Engineer: The target is a bacterial CxxC-x17-CxxC domain-containing protein.

Target sequence: MYNDKNLICKECGEEFIFSAGEQEFYAERGFQNEPTRCKECRSKRDHSAKKELYDAVCAQCGQPTKVPFKPHLDKPVYCSNCFSNKK

Starting binder: SIAFFYQAVEYLIDGQLEEMDDEEFYDYIDFFEDEFKKRGLGKYEKERKKMIKKLEKEFKKALAKKKQ

A model of the two together, with the target as the first chain:
């Protein structure tokens, strides 16, 4: 059984909660680590996936679309309709 | 639609998981689940769980490779 933990962010020194739900998620997936940074410090890092959508242009129809991942220049992005029609 | 998430899974596996640590991955999974709820895709719960399980499997592979 997991209980919320108070951890200390090594970046800012503030206490933050490693929730019971997060601990359960880590254990179920076999993660052996605990977070060392609070959510604010983690979101300031480059390469962090932000909780937002990215603008892109569909490679098939050319219409603007939003995607929950960062587009790469060398891989086409499709809107949901065009992607659904692909094999 | 659910295609939105299938495309996301494909892109993450194709290189973005390798750039994440476990803190970033957990935050992204939380975002992924929130987007499912916002779009009213509750009838696709089975597919959602499969996508997340696949992402976890591939993330563990990427993480193990970095530790070697």
């Amino acid at each position: 059984m997991y209980n919320d933990k108070n951890l200390i962010c090594k970046e800012c020194g503030e206490e933050f909660i490693f929730s019971a739900g997060e601990q359960e998620f880590y254990a179920e997936r076999g993660f052996q680590n605990e977070p060392t940074r609070c959510k604010e410090c983690r979101s300031k890092r480059d390469h962090s996936a932000k909780k937002e959508l990215y603008d892109a242009v569909c490679a098939q129809c050319g219409q603007p679309t939003k995607v929950p991942f960062k587009p790469h220049l060398d891989k086409p992005v499709y809107c949901s309709n065009c992607f659904s029609n692909k094999k | 639609s659910i295609a939105f998430f299938y495309q996301a899974v494909e892109y993450l596996i194709d290189g973005q998981l390798e750039e994440m640590d476990d803190e970033e991955f957990y935050d992204y999974i939380d975002f992924f689940e929130d987007e499912f709820k916002k779009r009213g895709l509750g009838k696709y719960e089975k597919e959602r769980k499969k996508m997340i399980k696949k992402l976890e499997k591939e993330f563990k592979k990427a993480l193990a490779k970095k530790k070697q």

Analyst: All structures and binding outcomes here are computer predictions, not measurements.

Engineer: What does D22E/E24K/F31N do in the binder's second helix?

Analyst: It ranks worse, so the start remains the running best. Originally, binder D22 hydrogen-bonds to target N33, and binder F31 rests against target P68. Losing that hydrophobic contact may hurt, but the variant has no reliable pose.

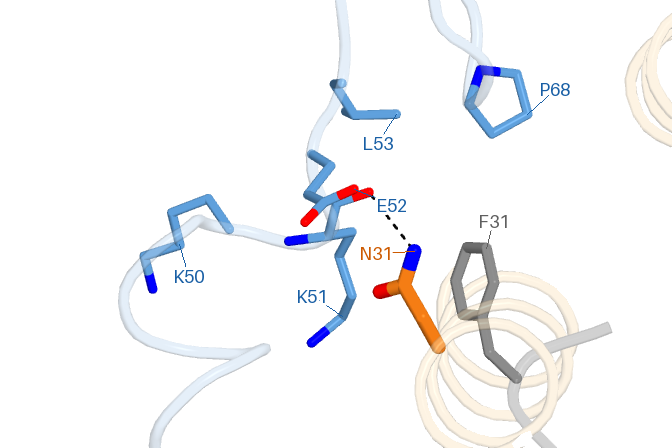
F31N near target L53 and P68, with the old side chain gray, the new orange and target residues blue. In every panel, a dashed line is a polar contact in that particular model; a bond that most other predictions lack is treated as absent in the text.

Engineer: And A8Y/Y11L/D14K/M20R, in the first helix and following loop?

Analyst: Predicted affinity is lower. Binder A8 and Y11 originally touch target F69, while D14 pairs with target K75. Crowding or charge repulsion is plausible, though the new placement is uncertain.

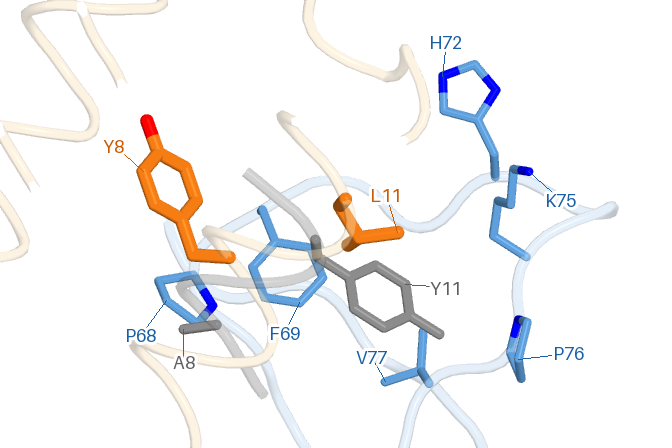
Y11L and A8Y near target P68, F69 and K75.

Engineer: What about E23D/D27E in the second helix?

Analyst: It ranks about the same. Both original acids contact target R42. Keeping their charges may suffice, but there is no dependable pose to check.

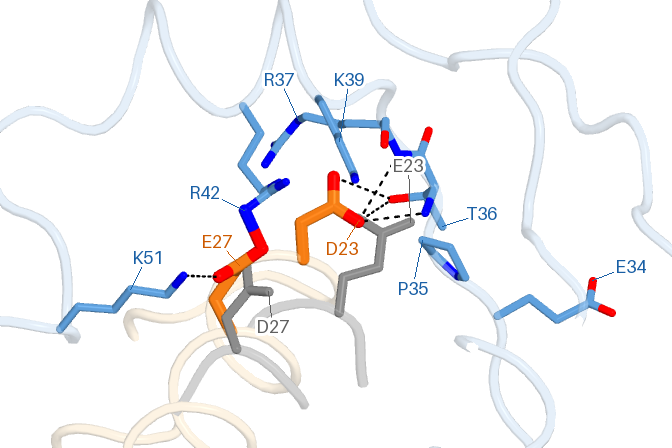
E23D/D27E near target T36, R37 and R42.

Engineer: How does D22H/E56Y fare?

Analyst: Predicted affinity is essentially unchanged. Histidine keeps the hydrogen bond to target N33. In the third helix, tyrosine trades a salt bridge with target R29 for contacts with target G30 and F31, perhaps an even exchange.

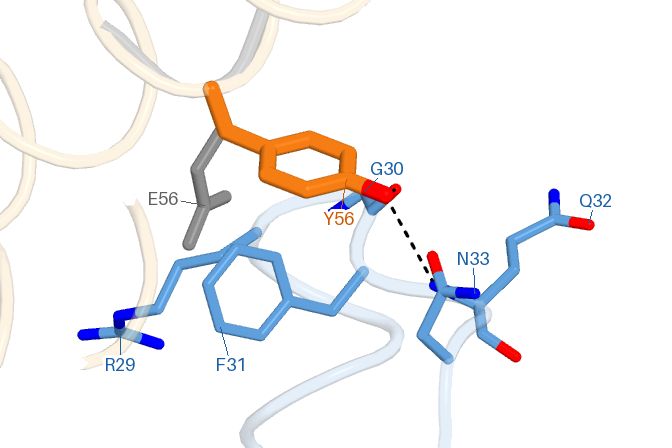
E56Y near target R29, G30 and F31, with the old binder laid onto the new pose.

Engineer: And Q16E/E23D/E56I?

Analyst: It ranks level with the start. The binder's loop residue 16 switches its hydrogen bond from target K70 to H72. D23 gains a salt bridge with target R37, while I56 gives one up and lies against target F25, Y26, R29 and F31.

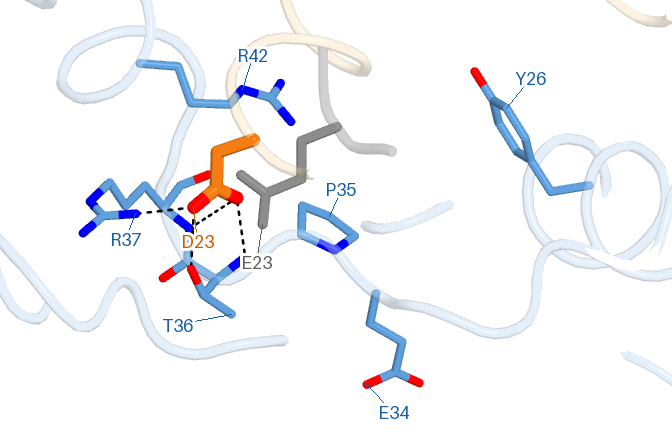
E23D near target T36, R37 and R42.

Engineer: What about S1G/E10D/E56I?

Analyst: Predicted affinity stays similar. Binder positions 1 and 10 hardly engage the target. I56 still touches target R29 without the salt bridge, suggesting that charge pair is dispensable.

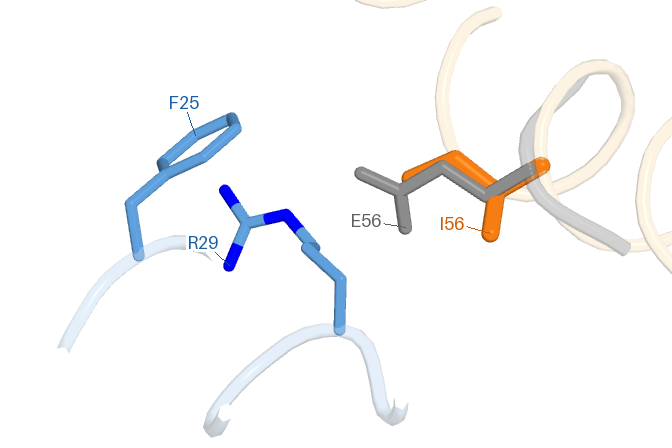
E56I beside target F25 and R29.

Engineer: What does A3N/E23D do?

Analyst: The ranking holds steady. In the first helix, N3 adds a hydrogen bond to target S80's backbone, and D23 again pairs with target R37. Binder residues 22 and 26 lose some packing, possibly offsetting this.

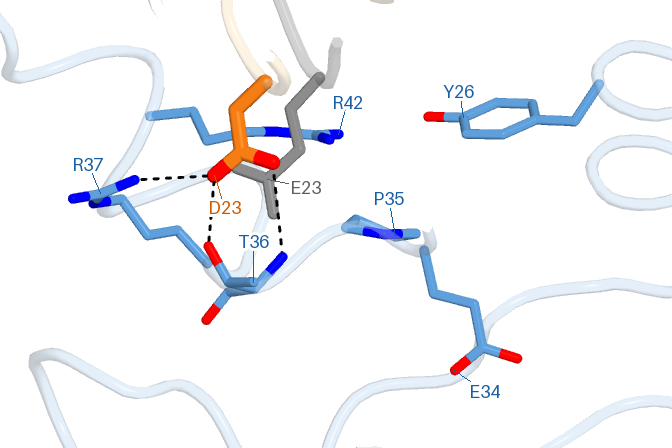
E23D near target P35, T36 and R37.

Engineer: And Q7F/Y26F?

Analyst: It ranks about the same. Binder F7 loses glutamine's hydrogen bond to target Y78's backbone but adds packing against V77. Binder F26 leaves target E22 and reaches target R29 and F31.

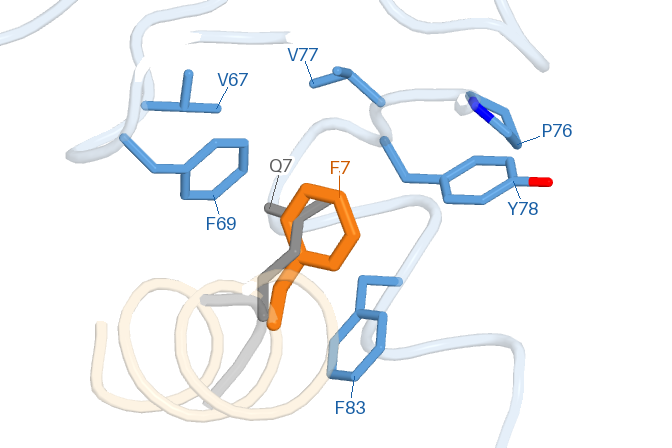
Q7F among target F69, V77, Y78 and F83.

Engineer: How about E10D/Q16E/Y26E?

Analyst: Predicted affinity is comparable, so the start is still the running best. Binder E16 and E26 gain salt bridges with target K50 and R42, respectively. E26 also approaches target E22, whose like charge may cancel any benefit.

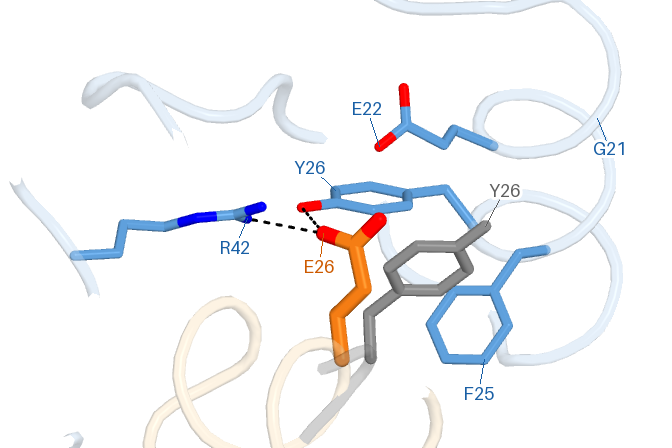
Y26E near target E22, Y26 and R42.

Engineer: What happens with E23A/E24L/I29W in the second helix?

Analyst: It is expected to be a weaker binder. Alanine cannot reproduce E23's side-chain hydrogen bonds to target T36 and R37, whereas binder positions 24 and 29 have little contact to lose. Without a trustworthy pose, that explanation is tentative.

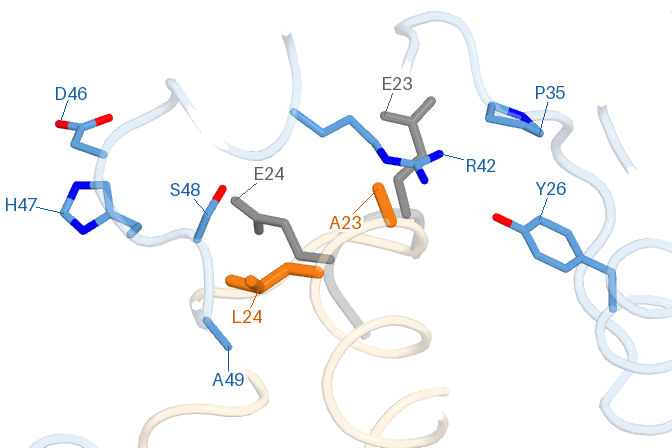
E23A and E24L near target P35, R42 and H47, with the variant laid onto the earlier pose.

Engineer: And A3N/E23D/Y28W/E56I?

Analyst: It ranks better and becomes the running best. In the second helix, W28 replaces tyrosine's hydrogen bond to target P68's backbone with one to H47's, and extends its packing from target A49 to S48 and P68. N3 bonds to target S80 and S84, D23 pairs with target R37, and I56 meets target Y26 and F31. Only Y28W is absent from earlier neutral trials, but the gain may need the combination.

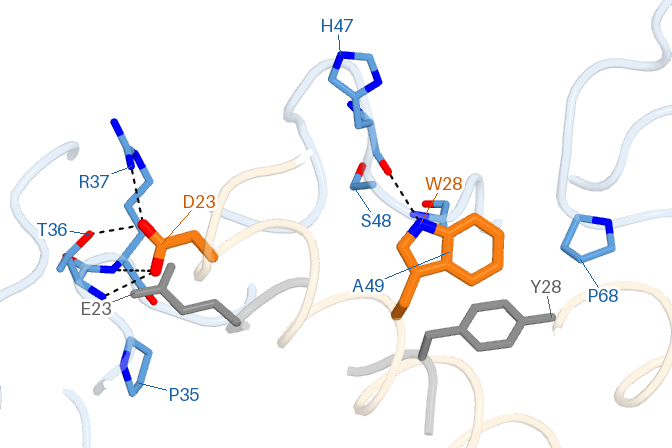
E23D and Y28W near target R37, H47, A49 and P68.

Engineer: What does Y26E/W28L do to that design?

Analyst: Predicted affinity is lower. In the running best, binder Y26 nestles among target residues including F18, Y26 and F31, while W28 spans target S48 and P68. Removing both rings probably costs packing, though the new pose is unresolved.

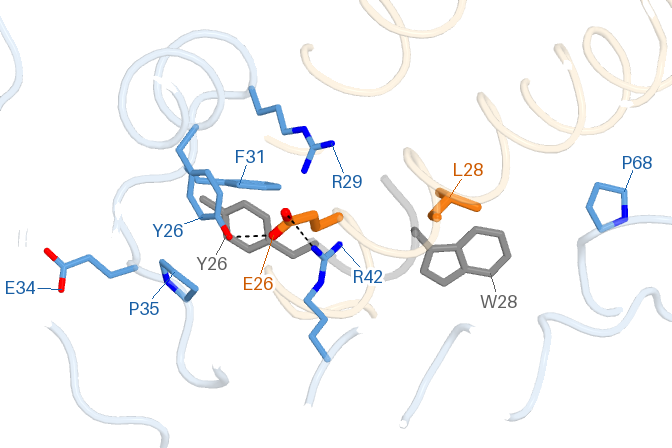
Y26E/W28L near target Y26, F31 and P68.

Engineer: How about I2L/D22Q?

Analyst: It is expected to be a stronger binder, and both mutations carry forward. Residue 22 still touches target N33 but moves its hydrogen bond to target E34's backbone. Binder K49 and I56 gain contact with target F25. Position 2 has no lasting contact either way, though its contribution cannot be excluded.

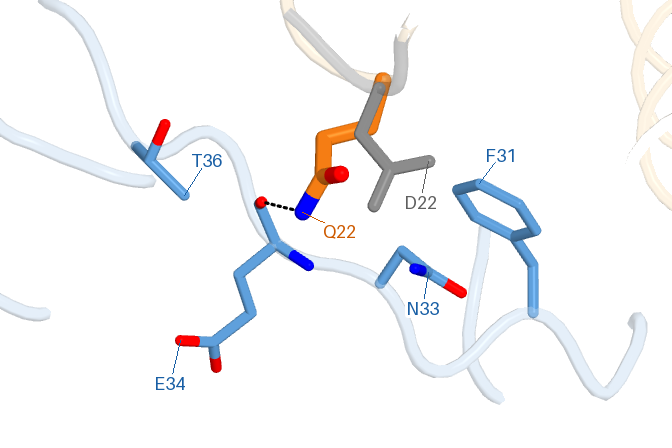
D22Q beside target N33 and E34.

Engineer: And D23N/D27Q?

Analyst: It ranks worse. The binder shifts: residue 23 loses target T36 and R37, and residue 27 leaves target R42 for D46. This suggests that negative charge helps position the helix against those arginines.

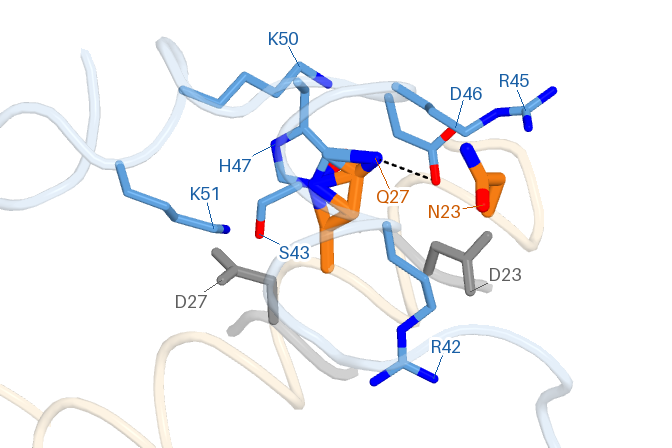
D23N/D27Q near target R42, R45 and D46.

Engineer: What about Y26V/D27E?

Analyst: Predicted affinity is higher, making this the running best. Valine gives up much of tyrosine's reach but retains target Y26 and F31. The longer E27 gains salt bridges with target K39 and R42. D27E also appears in an earlier neutral trial, so any benefit may depend on its neighbours.

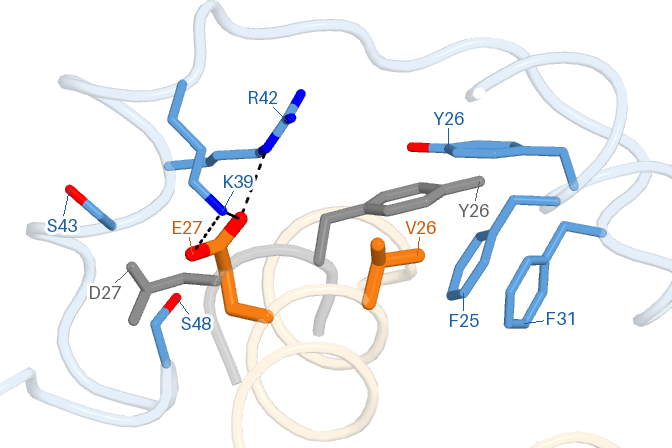
Y26V/D27E near target Y26, F31, K39 and R42.

Engineer: How does V26K/W28Y fare?

Analyst: It ranks far worse. Lysine puts a charge against target aromatics F25 and Y26, while Y28 keeps target P68 but loses H47, S48 and A49. Either change could contribute.

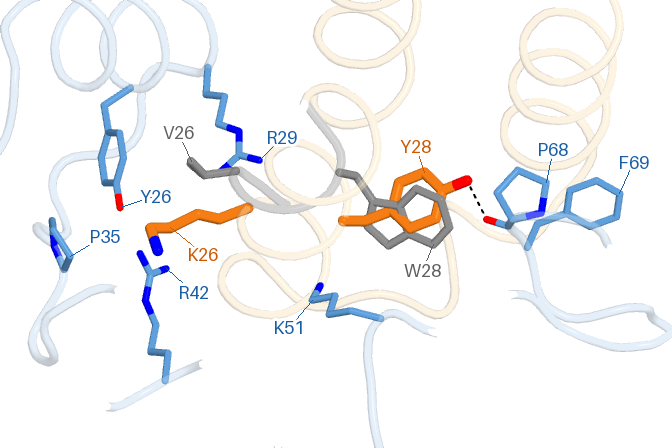
V26K/W28Y near target Y26, R29 and P68.

Engineer: And Q16E/D30L/K50R?

Analyst: It ranks better and becomes the running best. E16 turns a glancing contact with target H47 into packing and a hydrogen bond. In the second helix, L30 exchanges a salt bridge with target K39 for hydrophobic contact with target F25, and binder E27 also loses K39. Position 50, in the third helix, makes no steady contact. No mutation's effect is isolated.

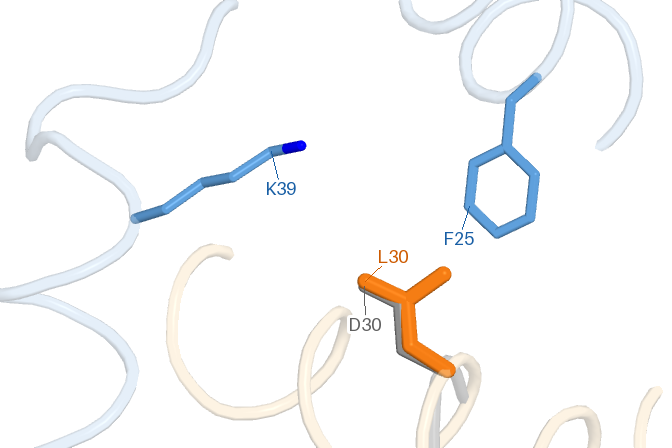
D30L near target F25 and K39.

Engineer: Which design is best overall?

Analyst: That one, which ranks far better than the start and has a confidently predicted interface. It carries I2L/A3N/Q16E/D22Q/E23D/Y26V/D27E/Y28W/D30L/K50R/E56I.

Final binder: SLNFFYQAVEYLIDGELEEMDQDEFVEWILFFEDEFKKRGLGKYEKERKRMIKKLIKEFKKALAKKKQ

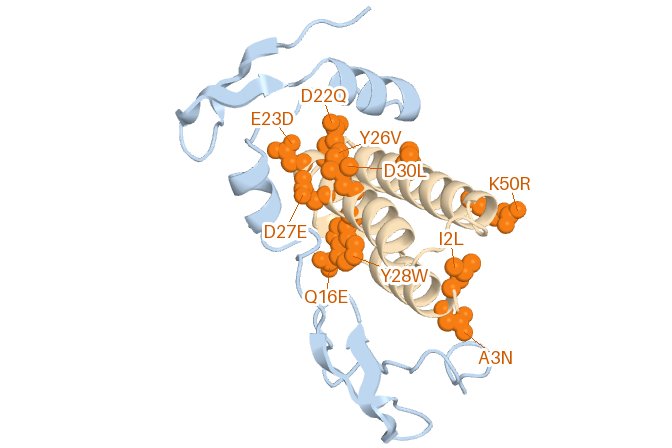
The final complex, with the target pale blue, the binder pale orange and mutated side chains as orange spheres.

Engineer: What does this target want from a binder?

Analyst: The predictions favor acids at binder positions 23 and 27, facing target R37 and R42, and tryptophan at 28, spanning target H47 through A49 and P68. They favor hydrophobic residues at binder 26, 30 and 56 against the target's F25, Y26 and F31 patch. Binder aromatics F4, Y6, Y11 and F31 remain against target P68, F69 and F83, while polar side chains at binder 3, 16 and 22 supply hydrogen bonds.

They argue against neutralizing binder 23 and 27, shrinking W28 while charging position 26, or stripping the rings from 11 and 31, although each warning comes from combined mutations. An extra salt bridge does not guarantee higher predicted affinity.